# A minibinder against a Paenibacillus 3D domain-containing protein

The target was a 3D domain-containing protein from Paenibacillus, and the sequence used may represent just one domain of it. Its binding site combined two helical patches with neighbouring strands and loops, offering nonpolar side chains, exposed backbone and several lysines.

Target sequence: MVLPKPELPAKRVVEPADRAMPVLAPRLEQILETQKVTATGYTAGVESTGKTPKHPQYGITYSGVKVRRDKETVSTIAADPKLFPMGSILYIPGYGYGIVADTGSAIKGNKIDLYFPTTKQVYKEWGKKDVEVQVIKQGAGKCTEQMLAELSKAIDVYKTVPDSWLDKAI

Starting minibinder, 76 residues: QKKKFEMSGYFEYKNGKIIGPIEFEEQEIENDEELLEFMIRMLEQVLKKVPLSPENREDVRERIEELREELEEVRQ

Every structure and binding outcome described here came from computation, and none from experiment.

In the starting model, binder F5, M7, I29, L35 and M39 covered the target's helical patch of T119, K120, V122 and Y123. A binder loop carrying Y10 and F11 lay along target S48 to G50. Salt bridges joined binder E6 to target K128, binder E55 and D59 to target K54, and binder E70 to target K120.

In each trial, a script mutated the best binder so far, called the parent, and the variant was compared with that parent.

## The binder's first strand, loops and helices

Trial 1, K4E+E6G+Y10S, ranked worse than the parent. Binder K4 had only grazed the target, but E6 had paired with target K128, and Y10 had hydrogen bonded to the backbone of target S48 and T103. The variant could not be placed reliably, so its contacts were unknown. Losing the salt bridge while making the loop more flexible may have contributed.

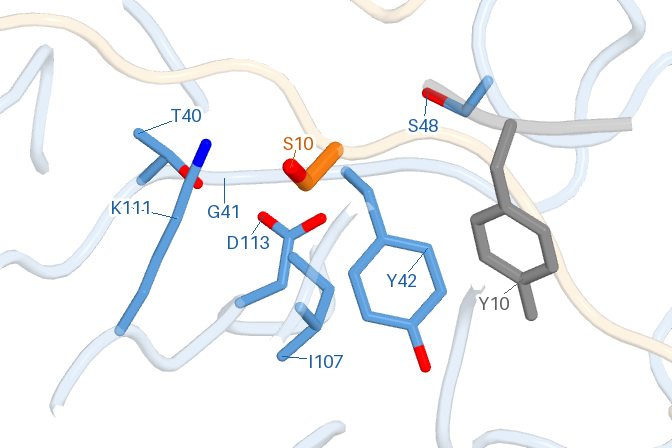
Y10S is laid onto the parent's pose near target Y42, S48 and D113, with the old side chain gray, the new one orange and target residues blue. Each close-up shows one of several predicted models, with close polar atoms joined by dashes; the text follows the consensus of the predictions, so the two can differ.

Trial 2, S8E+L43E, gave a poorer predicted binder. Binder S8 had lightly touched a target surface that included D113, and binder L43 had brushed target V46 and E47. No dependable pose emerged. Both mutations put negative charge near acidic target residues, which made repulsion a plausible cause.

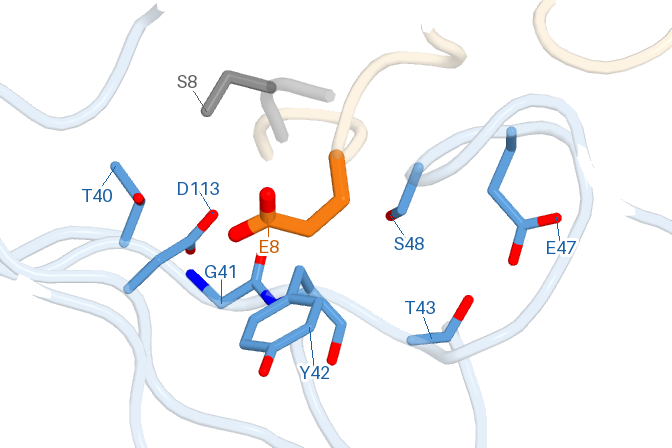
S8E is superimposed on the parent's pose beside target G41, Y42, S48 and D113.

In trial 3, P21F+L36P was expected to hurt. Binder P21 had rested against target A106, while L36 had hardly reached target K120. The new binding arrangement was uncertain. Proline lacks the backbone hydrogen that a helix needs and may have disturbed helix 1, while phenylalanine may have reshaped the loop.

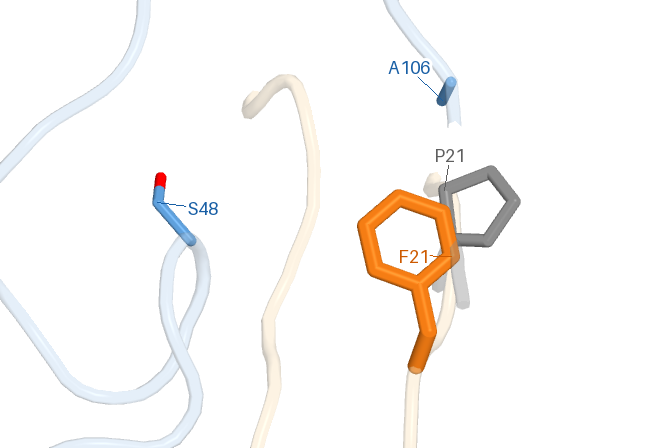
P21F is overlaid on the parent's pose near target S48 and A106.

Trial 4 introduced F11Y+V46M, and the variant was expected to be a weaker binder. Binder F11 had lain against target T49 and G50, and the binder's V46 against the target's own V46. The longer methionine might have crowded that contact, but without a trustworthy pose neither mutation could be singled out.

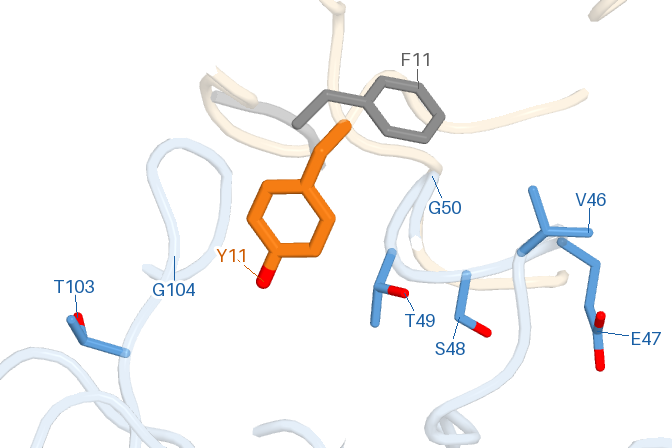
F11Y is shown with target E47, S48, T49 and G50.

Trial 5, F11T+L35R, ranked worse. It removed the binder's aromatic ring from target T49 and G50 and replaced a leucine that had nestled against target K120 and Y123. The model found no convincing placement. Threonine probably covered less surface, and arginine would have brought positive charge close to a target lysine.

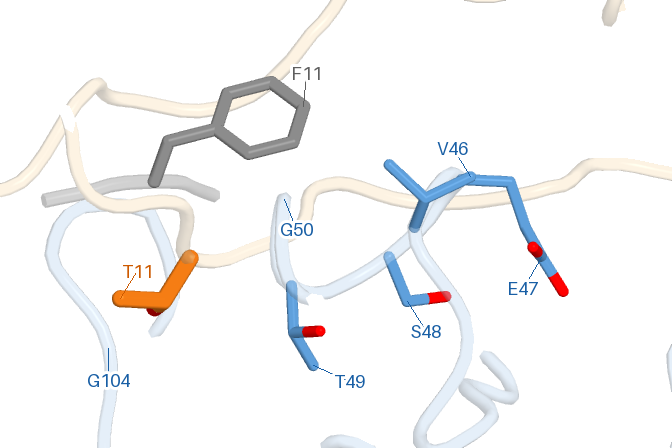
F11T is laid onto the parent's pose next to target T49 and G50.

With M7S+N56H+D59L, trial 6 produced a poorer predicted binder. In the parent, M7 had contacted target T119 and V122, N56 had hydrogen bonded to target T52, and D59 had paired with target K54. The new contacts could not be assigned, although serine offered less nonpolar surface and leucine could not form a salt bridge.

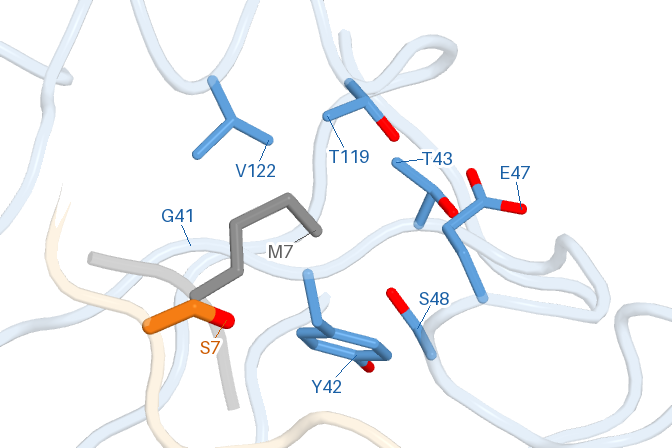
M7S appears with target Y42, T119 and V122.

The mutations of trial 7, M7Y+E55S+D59E, were expected to hurt. They replaced the binder's flexible methionine at target T119 and V122 with a bulky ring and altered both acidic partners of target K54. The pose was unresolved, so crowding and weaker charge pairing remained only possibilities.

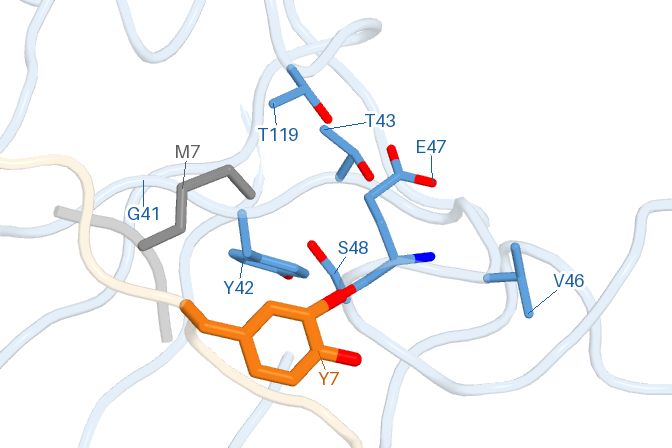
M7Y is drawn among target Y42, E47 and T119.

## The loop along target S48 and the contacts at K120 and T52

In trial 8, E6Q+Y10N ranked better and became the parent. Binder Q6 exchanged the salt bridge with target K128 for a hydrogen bond and also touched target T40. Binder N10 kept the backbone bond to target S48 and the contact with G104, while giving up those with T103.

Elsewhere, binder S8 gained a backbone bond with target G41 and binder R63 a salt bridge with target E47, although binder P21 left target A106. A smaller residue at position 10 may have let the loop settle, but the two mutations were not tested separately.

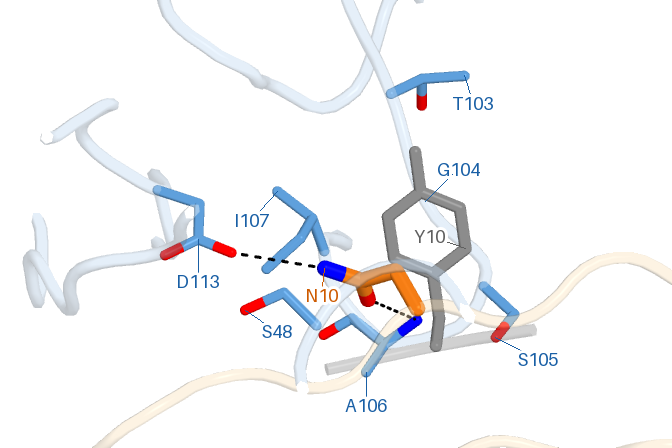
Y10N is shown beside target S48, T103 and G104.

Trial 9, L36R+E70L, was expected to give a weaker binder than this new parent. Binder L36 had sat at the fringe of target K120, and E70 had formed a salt bridge with that lysine. No reliable pose remained. Removing an acid and adding arginine nearby probably made the surface less hospitable to a positive charge.

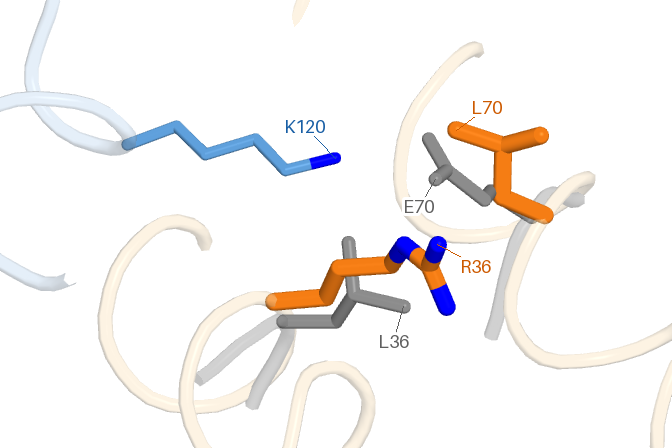
E70L and L36R are drawn with target K120.

Trial 10, N10S+F11Y+I18D, yielded a better predicted binder, and all three mutations were carried forward. Binder S10 retained the contacts with target S48 and G104 and added hydrogen bonds to the backbone of S105 and A106. Binder Y11 still covered target T49 and G50 and now bonded to the backbone of E47. Binder D18 skimmed target S105, whereas isoleucine had made no lasting contact.

Binder F5 also gained contact with target T119 and G127, while binder S8 lost its bonds to target G41 and S48. The new hydroxyl groups plausibly suited the exposed target backbone. Both S10 and Y11 had appeared in poorer predicted binders in trials 1 and 4, a reminder that a combination's outcome need not apply to each member.

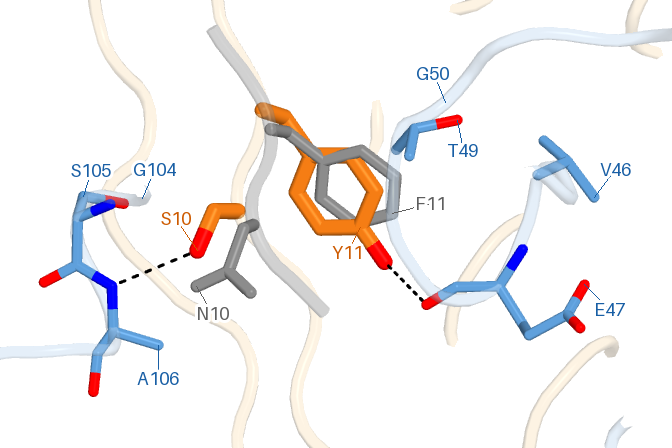
N10S and F11Y appear with target E47, T49, G50, S105 and A106.

Trial 11, K14E+N56T, ranked far better and supplied the next parent. Binder position 14 made no persistent target contact before or after. Binder N56 had leaned on target T52, whereas T56 only brushed target V46, G50 and T52, and nearby binder L52 gained contact with target G50. These modest changes did not explain so large a gain or show which mutation was responsible.

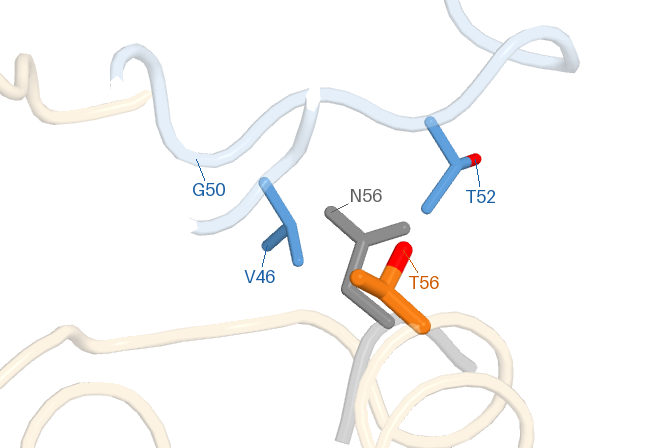
N56T is shown near target V46, G50 and T52.

## The edges at target K128 and K54

In trial 12, K4E+Q6G was expected to hurt greatly. Binder E4 kept the backbone bond with target K128, but G6 lost glutamine's hydrogen bond to that residue and made only glancing contacts. The salt bridge between binder E55 and target K54 also disappeared. Glycine may have loosened the segment after strand 1, although the charge reversal at position 4 could also have mattered.

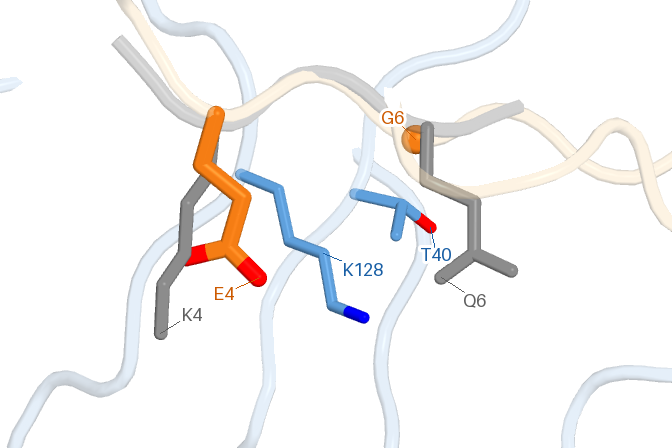
Q6G and K4E are drawn with target T40 and K128.

Trial 13, Q6G+D59E, ranked worse. Binder position 6 again lost its hydrogen bond to target K128. Binder E59 touched target K54 and hydrogen bonded to T52, but lacked the salt bridge that aspartate had made with K54. Binder M7 also lost contact with target Y42. The longer acid apparently fitted differently despite its equal charge, though its cost could not be separated from that of glycine.

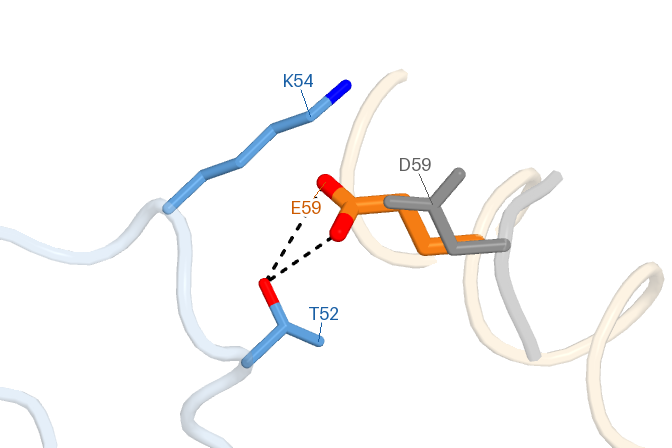
D59E appears beside target T52 and K54.

From K4E+I29V+V60T, trial 14 produced a much poorer predicted binder. Binder E4 preserved the backbone bond to target K128, and V29 preserved the backbone bond and packing with target Y123. Binder T60, however, scarcely reached target V46, against which valine had packed.

Binder S10 lost its bond to target A106, while binder S8 gained bonds to target G41 and D113. A hydroxyl at a nonpolar contact may have been costly, but so may K4E, which was shared with trial 12.

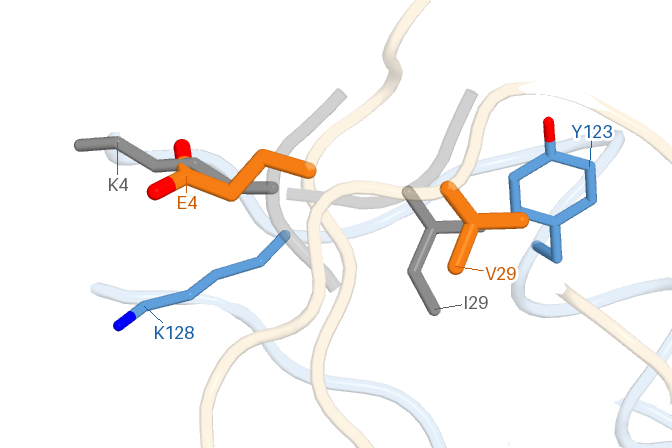
K4E and I29V are shown with target K128 and Y123.

## The surface from target E47 to G50

Trial 15, Q6G+Y11N, ranked far worse. Binder G6 lacked the hydrogen bond to target K128, and N11 touched target G104 in place of tyrosine's contacts with E47, T49 and G50. The binder shifted, gaining some helix contacts while its S10 lost the backbone bond to target S48. This suggested that the aromatic ring had helped to position the loop.

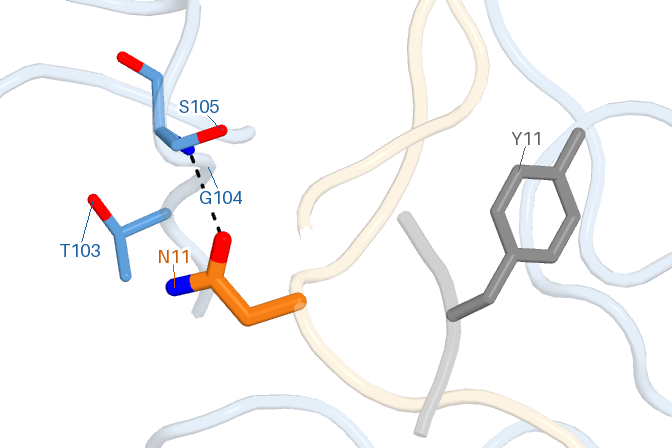
Y11N is shown near target T103, G104 and S105, with the parent laid onto the new pose.

The variant of trial 16, G9E+E55K, was expected to be a much weaker binder. Binder G9 had lightly touched target E47, S48 and A106, and E55 had paired with target K54. The variant had no well-defined placement. Each mutation would have brought like charges together, and replacing glycine may also have strained or crowded the loop.

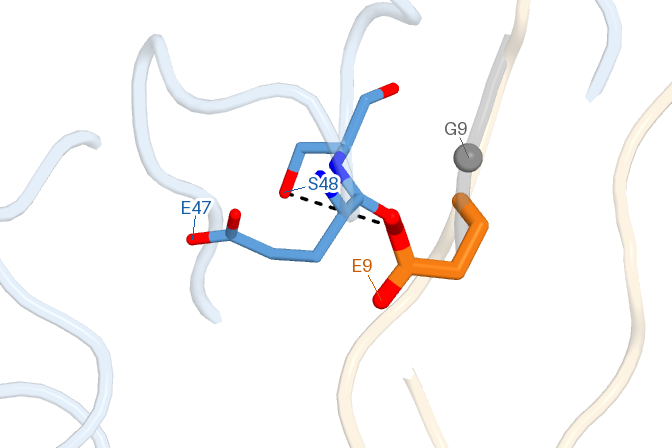
G9E is drawn next to target E47 and S48.

In trial 17, Q6G+Y11F gave a far poorer predicted binder. Binder F11 still lay across target E47 to G50 but lacked tyrosine's hydrogen bond to the E47 backbone, and G6 lost the bond to target K128. Contacts of binder F5 with target T119 and binder M7 with target Y42 also vanished. The drop exceeded that of trial 13, which shared Q6G, suggesting a role for the tyrosine hydroxyl without isolating it.

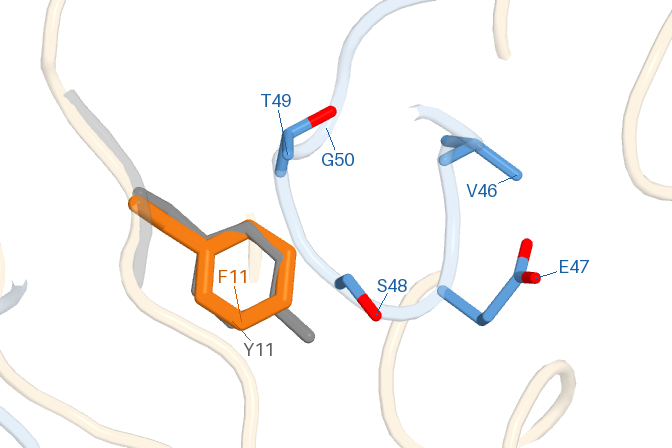
Y11F appears against target E47, S48, T49 and G50.

## The whole interface

The best design was the one from trial 11, which carried E6Q+Y10S+F11Y+K14E+I18D+N56T relative to the start. It ranked far better than the starting design, and its interface was predicted with confidence.

Final sequence: QKKKFQMSGSYEYENGKDIGPIEFEEQEIENDEELLEFMIRMLEQVLKKVPLSPETREDVRERIEELREELEEVRQ

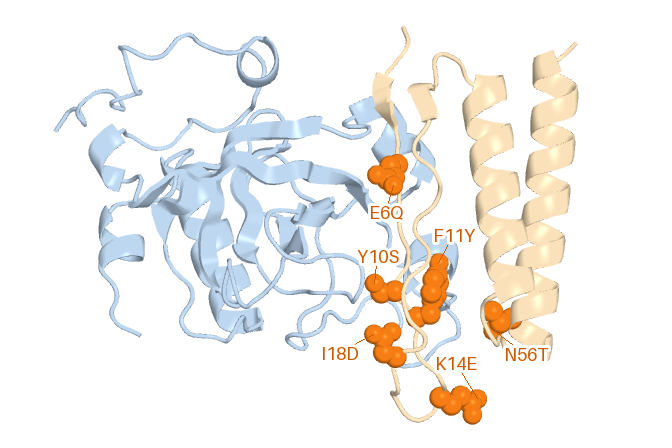
The final complex is shown with the target pale blue, the binder pale orange and the side chains that differ from the start as orange spheres.

The predictions favored a binder loop that hydrogen bonded to exposed target backbone. This meant a small polar serine at position 10, beside target S48, S105 and A106, and a tyrosine at 11 to cover target T49 and G50 while bonding to E47. Binder Q6 supplied a polar partner for target K128. Binder E14 and T56 were favored as a pair, for reasons that remained unclear.

The favored design also kept nonpolar side chains at binder positions 5, 7, 29, 35 and 39 over the target's T119 to Y123 patch, and at 52 and 60 against target V46. Binder acids met target lysines: E23 with K111, E26 with K128, E55 and D59 with K54, and E70 with K120.

The predictions disfavored combinations that put glycine at binder position 6, removed the ring or hydroxyl at 11, placed proline in helix 1, or took acids away from target K54 and K120. They likewise disfavored added acids near target E47 and D113, and added positive charge near target K54 and K120. Because every trial changed several residues, each of these preferences was an inference from combinations.